Engineer: The site on this DUF4253 domain-containing protein from Brachybacterium phenoliresistens mixes acidic side chains with aromatic and other greasy ones. How does a 74-residue minibinder cover such a surface without stranding charges away from water?

Target: MSTPLERITALVADRLGEDGQFTSTPVLTLEEFFEGNEAEGSILCNVVRDPQDLGSLVPPQEAFEIFSEIRDRSEVADVRIALTMFDDPDWPFSDTVLVETIATPEEARGWFEEEIGPDEVDPLAPDDDLVDVVRELGMDPDRVLVLWWD

Starting binder: MVTYKDIKKLAKPYRGLREARKASSIIKYYHFKIVKRTGKPFSQEDYIELYNLIKDHFEKNKEKYLRALRKKKR

The two are predicted to dock like this:
Amino acid sequence: MSTPLERITALVADRLGEDGQFTSTPVLTLEEFFEGNEAEGSILCNVVRDPQDLGSLVPPQEAFEIFSEIRDRSEVADVRIALTMFDDPDWPFSDTVLVETIATPEEARGWFEEEIGPDEVDPLAPDDDLVDVVRELGMDPDRVLVLWWD
Amino acid sequence: MVTYKDIKKLAKPYRGLREARKASSIIKYYHFKIVKRTGKPFSQEDYIELYNLIKDHFEKNKEKYLRALRKKKR
């Protein structure tokens, strides 16, 4: 029986290059990224509830609840996690969430409490290298918003 | 005093570029990882160090990023 870390490592191994960077962006389901994830800082390590306290990070299981609630909205077809780095033996790092939705960027910003919401919400640009990735996953690239935390 | 919001402002002019967003995120990721391994709460020195790392990156790459932003706006 594999541990959660062994499972997610195997999922992304063929896309992992040198220096903990990916040769192509892994895009995971919420369950693939969050099941068994107790690694603080693996998702949105740059989101703090108190700007004076970098130790006030949003925990992974709370993020899982937040994104699951977003996925349950009638205007949202899917929510996925785009990975940024994997050089930490604990868990891959992500600061980017992809949402397939008819909502506008402004409407999507409204899904979040002010202090934990994304810094940027943009439609997926037609020349973005993620276009082919999301299309392979069955998402409509014209309906994908890229949510990014700085 | 330096806050995390002050650090975010350094990258703000360049946020139209995913390359610049990614660079900012990677710098923060490594800085957080190093400080977190000490087991100590983040101090003002840690915030100042991160601020300077981000500032130095964007000063070094300013012309490259501004050129890329002009190309996107055509």
């Amino acid at each position: 029986m594999s541990t959660p870390l062994e499972r997610i490592t195997a999922l992304v191994a063929d896309r992992l290059g040198e220096d903990g960077q990916f040769t192509s962006t892994p895009v995971l389901t919420l369950e693939e990224f969050f099941e068994g994830n107790e690694a603080e800082g693996s998702i949105l390590c740059n989101v703090v509830r108190d700007p004076q306290d970098l130790g006030s990070l949003v925990p992974p299981q709370e993020a899982f609840e937040i994104f699951s609630e977003i996925r349950d909205r009638s205007e949202v077809a899917d929510v996925r996690i785009a990975l940024t780095m994997f050089d930490d033996p604990d868990w891959p790092f992500s600061d980017t969430v992809l949402v397939e939705t008819i909502a506008t960027p402004e409407e999507a910003r409204g899904w979040f409490e002010e202090e934990i919401g994304p810094d940027e919400v943009d439609p997926l640009a037609p020349d973005d290298d993620l276009v082919d990735v999301v299309r392979e996953l069955g998402m409509d690239p014209d309906r994908v918003l890229v949510l990014w935390w700085d | 005093m330096v806050t995390y919001k002050d650090i975010k402002k350094l990258a703000k002019p360049y946020r139209g570029l995913r390359e610049a967003r990614k660079a900012s995120s990677i710098i923060k990721y490594y800085h957080f990882k190093i400080v977190k391994r000490t087991g100590k709460p983040f101090s003002q020195e840690d915030y100042i160090e991160l601020y300077n790392l981000i500032k130095d990156h964007f000063e070094k790459n300013k012309e490259k990023y501004l050129r890329a932003l002009r190309k996107k706006k055509r």

Analyst: That depends on the position. All the structures here, and every verdict on whether binding rises, falls or holds, come from computation rather than measurement.

Engineer: The starting binder is our incumbent. True or false: a mutant with M1V, Y29R and F32Y would outperform it.

Analyst: False, it is predicted to underperform. Binder Arg29 gains salt bridges to the target's Asp87 and Asp88 but gives up Met85. Binder Tyr32 trades packing on target Cys45 and Asn46 for a hydrogen bond to the Glu40 backbone, and Val1 loses target Gln52. The new polar contacts may not repay the lost packing.

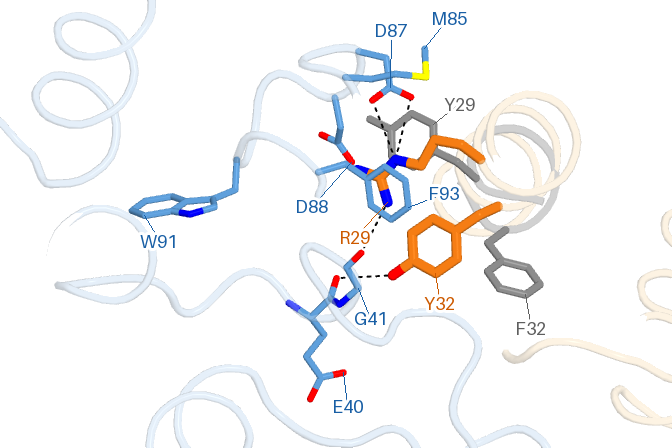
Y29R and F32Y near target Glu40, Met85, Asp87 and Asp88, with old side chains gray, new ones orange and target residues blue. Here and below, any dashes link polar atoms that lie close in one sampled model; a bond that most other predictions lack is treated as absent in the text.

Engineer: Do K5R, R15D and K33M together leave binding unchanged?

Analyst: No, predicted binding falls sharply. Binder Arg15, in helix 1, pairs with the target's Asp119, Glu120 and Asp150, whereas Asp15 puts a negative charge beside Glu120. Repulsion is the likeliest culprit, though the mutant also loses position 5's contact with target Pro51 and position 33's salt bridge to Asp87.

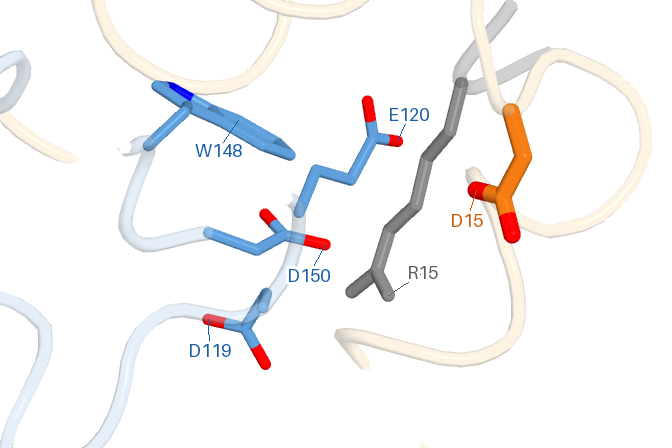
R15D with target Asp119, Glu120, Trp148 and Asp150.

Engineer: Is it true that A11K would leave binding unaffected?

Analyst: No, it is expected to drop steeply. Binder Ala11 only grazes the target's Asp150. A lysine might seem to suit that acid, but the mutant has no reliable pose, so there are no contacts to explain the result. Crowding is one possibility.

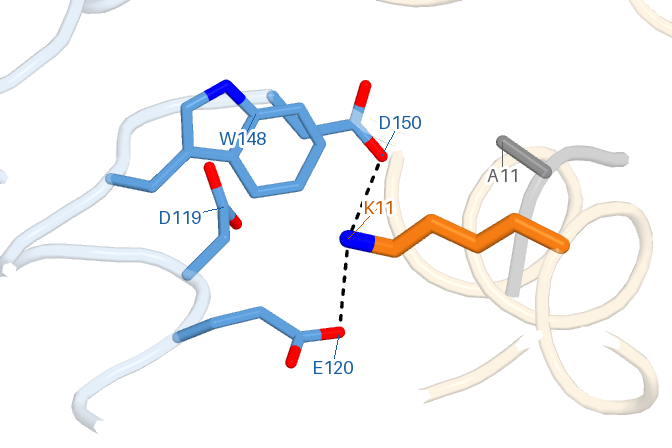
A11K with target Asp119, Glu120, Trp148 and Asp150.

Engineer: Estimate whether K8I improves, impairs or maintains binding.

Analyst: It likely impairs it badly. Binder Lys8 lies against the target's Asp119 and Asp150, forming a salt bridge with Asp119. Isoleucine keeps only the Asp150 contact. As this is a lone mutation, it suggests that these carboxylates need a charged partner here.

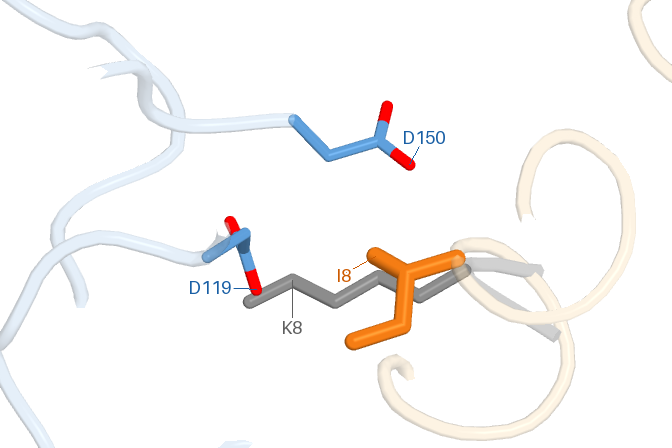
K8I with target Asp119 and Asp150.

Engineer: Is the mutant with Y4Q, R21V and K28R a better binder than the incumbent?

Analyst: No, it is predicted to be much poorer. Binder Gln4 keeps a hydrogen bond to the target's Asn46 backbone but loses the ring's packing. Val21 still touches target Trp148 but cannot pair with Asp122, and Arg28, although positive, loses the salt bridge to target Asp150. Any of these could contribute.

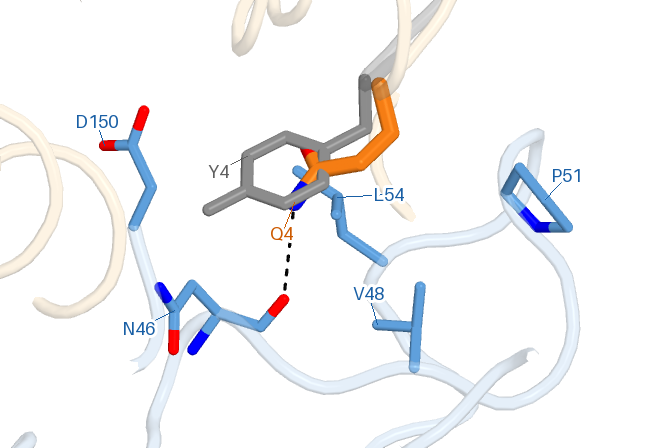
Y4Q with target Asn46, Pro51 and Leu54.

Engineer: Before I put R21S, F42W and Y47L on the order sheet, does that combination hurt binding?

Analyst: Yes, predicted binding suffers. Binder Ser21 hydrogen-bonds to the target's Glu120, but the Asp122 salt bridge is gone. Trp42 and Leu47 both still rest on target Leu54, though leucine lacks the hydroxyl for Tyr47's hydrogen bonds to the target backbone. Binder Arg15 also loses target Trp148 and Asp150.

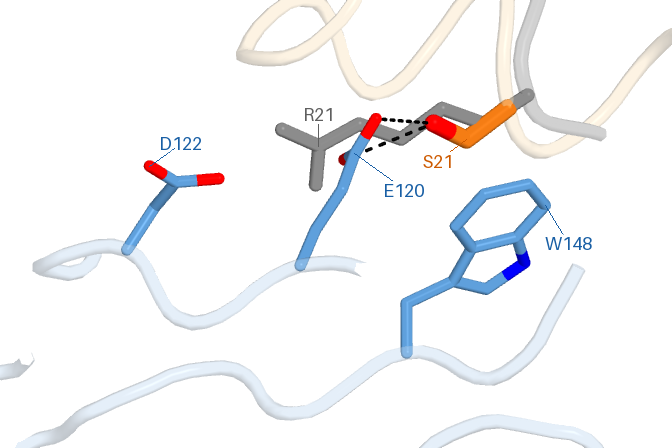
R21S with target Glu120, Asp122 and Trp148.

Engineer: True or false: M1L would outperform the incumbent.

Analyst: False, it is computed to bind less well. The binder's terminal Met1 rests on the target's Gln52, while the shorter, branched leucine finds no lasting partner. Distant contacts with target Asp122, Asp150 and Asp87 also vanish, which the local change does not readily explain.

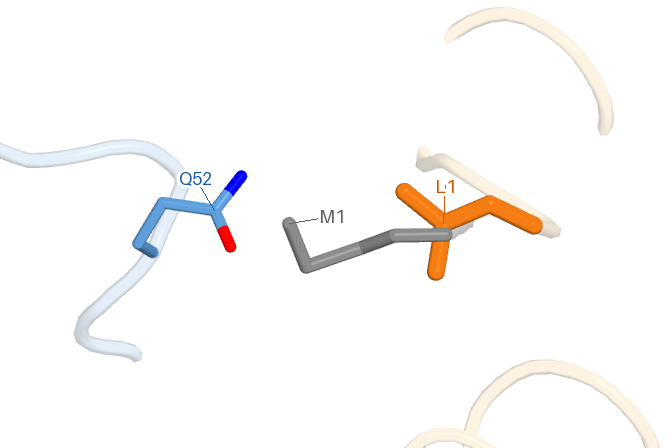
M1L with target Gln52.

Engineer: Do R15N, R18F and Y30R leave binding unchanged?

Analyst: No, predicted binding goes far down, and no trustworthy pose emerges. In the incumbent, Arg15 meets the acids around the target's Trp148, Arg18 pairs with target Asp128, and Tyr30 contacts target Met85 and Asp87. Removing the arginines may cost the binder an anchor, but the mutations cannot be judged separately.

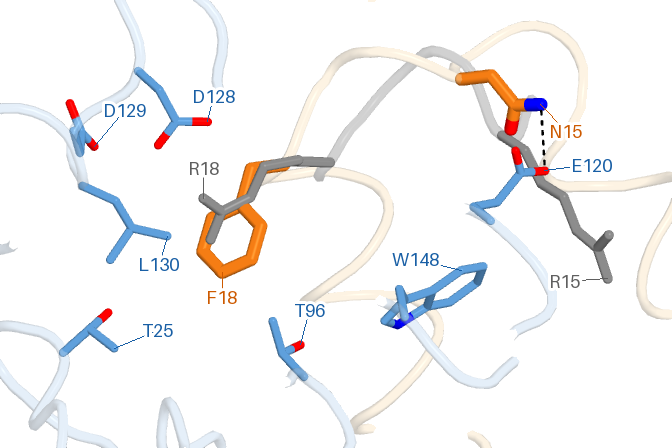
R15N and R18F with target Glu120, Asp128 and Trp148.

Engineer: Is it true that R15Y, F32R and Y47K would leave binding unaffected?

Analyst: No, predicted binding rises greatly, and this mutant becomes the incumbent. Binder Tyr15 gives up arginine's salt bridges, but packs against the target's Glu120, Trp148 and Asp150 and hydrogen-bonds to Asp150. Arg32 reaches the backbone of target Cys45 and Leu54 and lies against Leu57. Lys47 keeps only the packing on target Leu54. A ring with a polar tip plausibly suits the mixed patch around Trp148, but the credit belongs to the set.

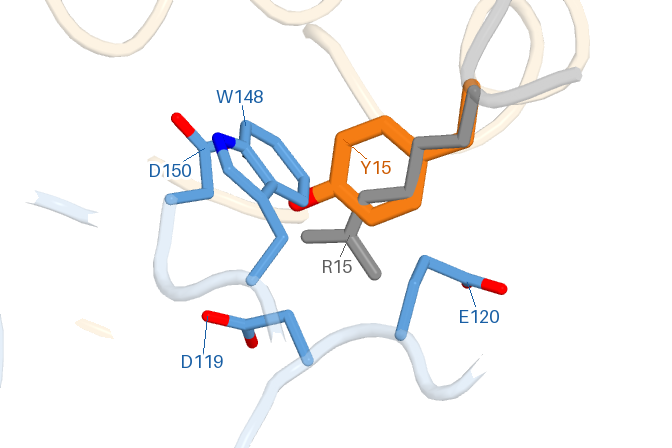
R15Y with target Asp119, Glu120, Trp148 and Asp150.

Engineer: Estimate whether Y30R alone improves, impairs or maintains binding.

Analyst: It likely improves it, and is carried forward. Binder Arg30, in helix 2, keeps tyrosine's packing on the target's Met85 while turning the hydrogen bond with Asp87 into a salt bridge. Its long stem and charged tip appear to serve both neighbors. The earlier mutant containing Y30R may therefore have suffered from its other mutations or its different background.

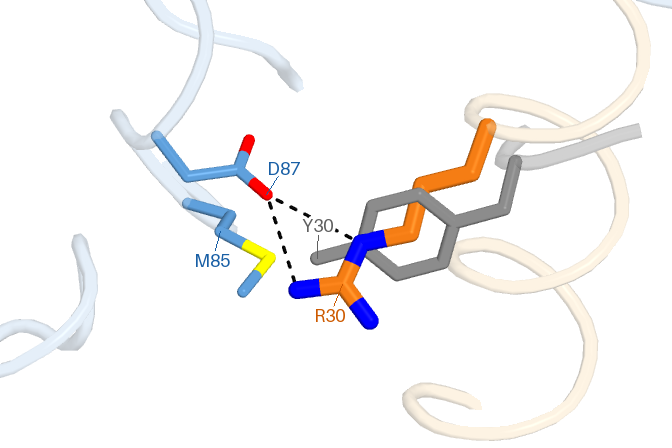
Y30R with target Met85 and Asp87.

Engineer: Is the R32M mutant a better binder than the incumbent?

Analyst: No, the predictions put them on par, so Arg32 stays. Methionine drops the hydrogen bonds to the target backbone, keeps target Leu57 and adds packing on Gly41. A long, flexible side chain may matter more here than charge.

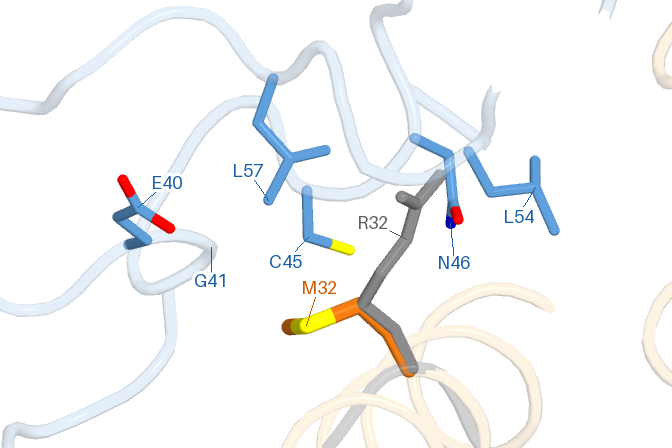
R32M with target Gly41, Cys45, Leu54 and Leu57.

Engineer: Before I order R21Y, K28H and K33H together, do they hurt binding?

Analyst: Yes, predicted binding suffers heavily. All the new rings touch the target, but the salt bridges go: binder position 21 with target Asp122, 28 with Asp150, and 33 with Asp88 and Asp90. Tyrosine and largely neutral histidine probably cannot replace those charges. Binder Tyr15 also loses target Asp150.

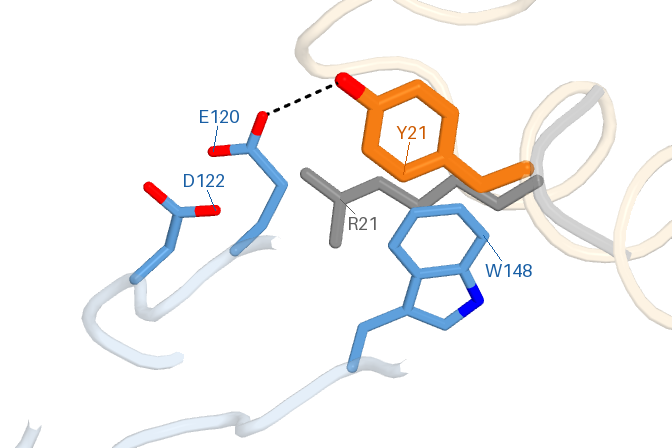
R21Y with target Glu120, Asp122 and Trp148.

Engineer: True or false: A11Y would outperform the incumbent.

Analyst: False, it is expected to underperform. Binder Tyr11 packs against and hydrogen-bonds to the target's Asp150, but the pose moves. Binder Lys8 loses its packing on target Asp119, and Tyr15 its packing on Asp150. Together with A11K, this suggests there is little room at position 11.

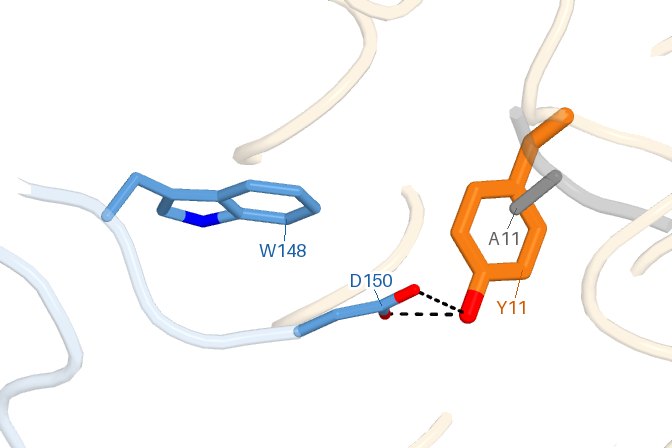
A11Y with target Trp148 and Asp150.

Engineer: Does S24K leave binding unchanged?

Analyst: No, modelled binding goes down sharply. Binder Ser24 hydrogen-bonds to the target's Asp150, and lysine makes that a salt bridge. Further along helix 2, however, Ile26 loses target Thr84, Arg32 loses target Leu57, and Lys33 loses target Asp90. Perhaps the longer side chain disturbs how the helix sits, at an acid that binder Lys28 already serves.

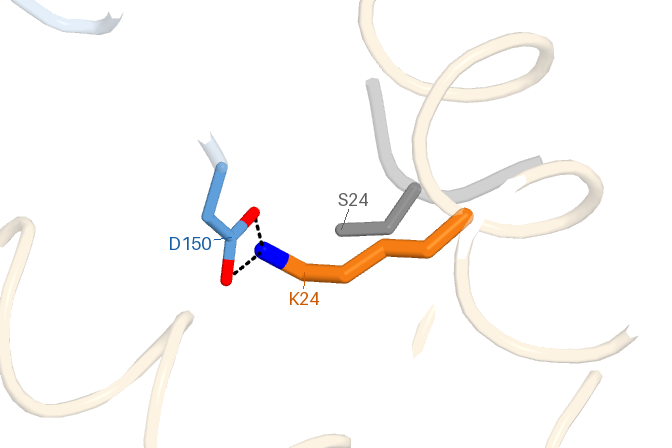
S24K with target Asp150.

Engineer: Is it true that Y15F, K28F and Y29D would leave binding unaffected?

Analyst: No, predicted binding drops steeply. The pose shifts, and none of the new residues keeps a stable contact. Binder Phe15 and Phe28 lack the hydroxyl and charge that engage the target's Asp150. Asp29 replaces a ring lying on target Cys45 and Phe93 with an acid, probably unwelcome on this negative surface.

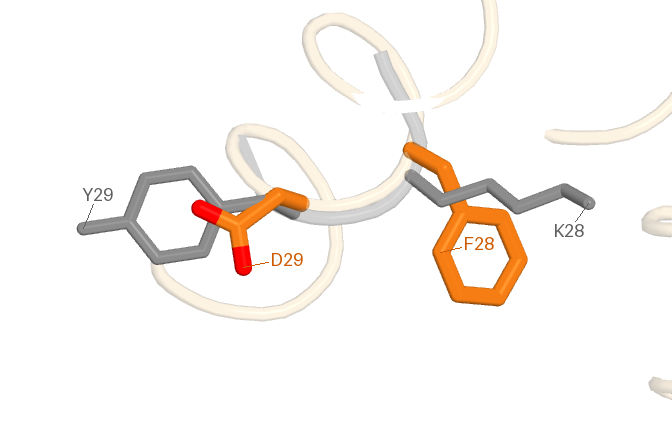
Y29D and K28F, with the old binder laid onto the new pose and no target residue near enough to draw.

Engineer: Estimate whether Y15R, S24W and Y29G improve, impair or maintain binding.

Analyst: They likely impair it severely. Binder Arg15 regains salt bridges to the target's Asp119, Glu120 and Asp150, and Trp24 packs on target Trp148 and Asp150, but the pose changes. Gly29 scarcely reaches target Phe93, and glycine tends to weaken helices. Added salt bridges apparently do not offset the rest.

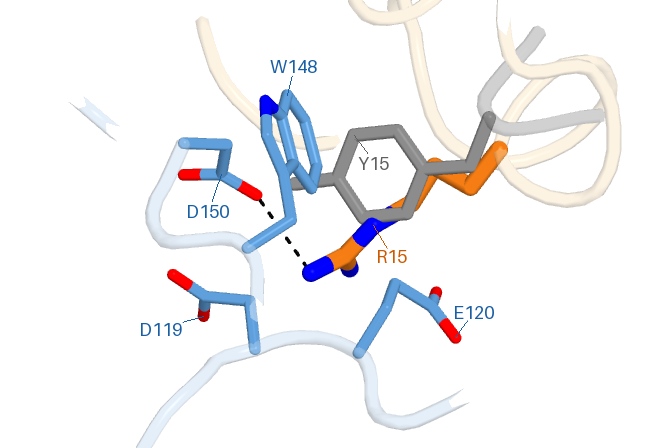
Y15R with target Asp119, Glu120, Trp148 and Asp150.

Engineer: Is the R18Q mutant a better binder than the incumbent?

Analyst: No, they are predicted to be about level, so Arg18 stays. Binder Gln18 loses the salt bridge to the target's Asp128 and finds no replacement. That pair seems to contribute little, perhaps because water competes for both charges.

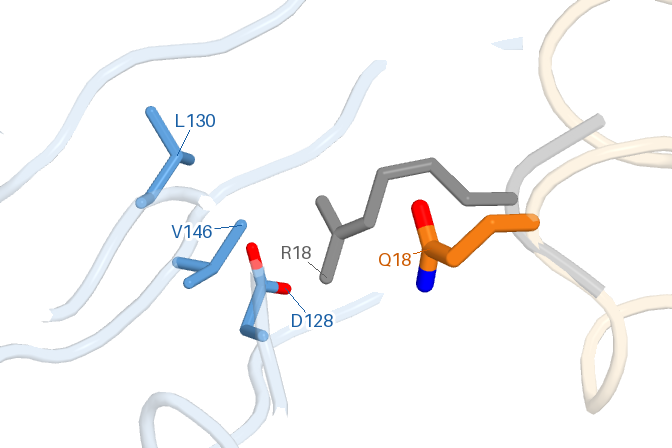
R18Q with target Asp128, Leu130 and Val146.

Engineer: Which design comes out best overall?

Analyst: The one carrying R15Y, Y30R, F32R and Y47K. It is predicted to bind far better than the start, with a confidently modelled interface.

Final binder: MVTYKDIKKLAKPYYGLREARKASSIIKYRHRKIVKRTGKPFSQEDKIELYNLIKDHFEKNKEKYLRALRKKKR

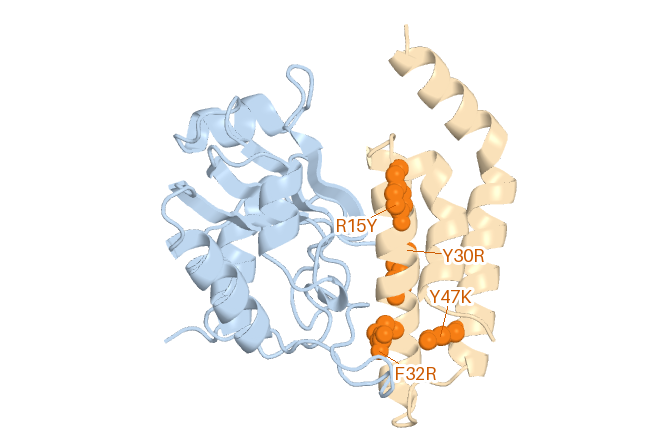
The final complex, with the target pale blue, the binder pale orange and side chains that differ from the start as orange spheres.

Engineer: So what does this target want from a binder?

Analyst: The predictions favor well-placed positive charges interleaved with packing. The clearest cases are binder Lys8 at target Asp119, and binder Arg30 spanning target Met85 and Asp87. Binder Arg21, Lys28 and Lys33 pair with target Asp122, Asp150 and Asp88/Asp90 respectively, and look worth keeping, though they change only in combinations. The same caveat covers binder Tyr15 against target Trp148 and Asp150, and binder Tyr29 on target Cys45 and Phe93.

Binder position 32 accepts arginine or methionine against target Leu57, position 18 can spare its charge, and position 1 fares best as methionine. The predictions favor keeping binder Ala11 and Ser24 small, and avoiding acids at 15 and 29 or a greasy replacement at 8. A new salt bridge appears to help only when the surrounding fit survives.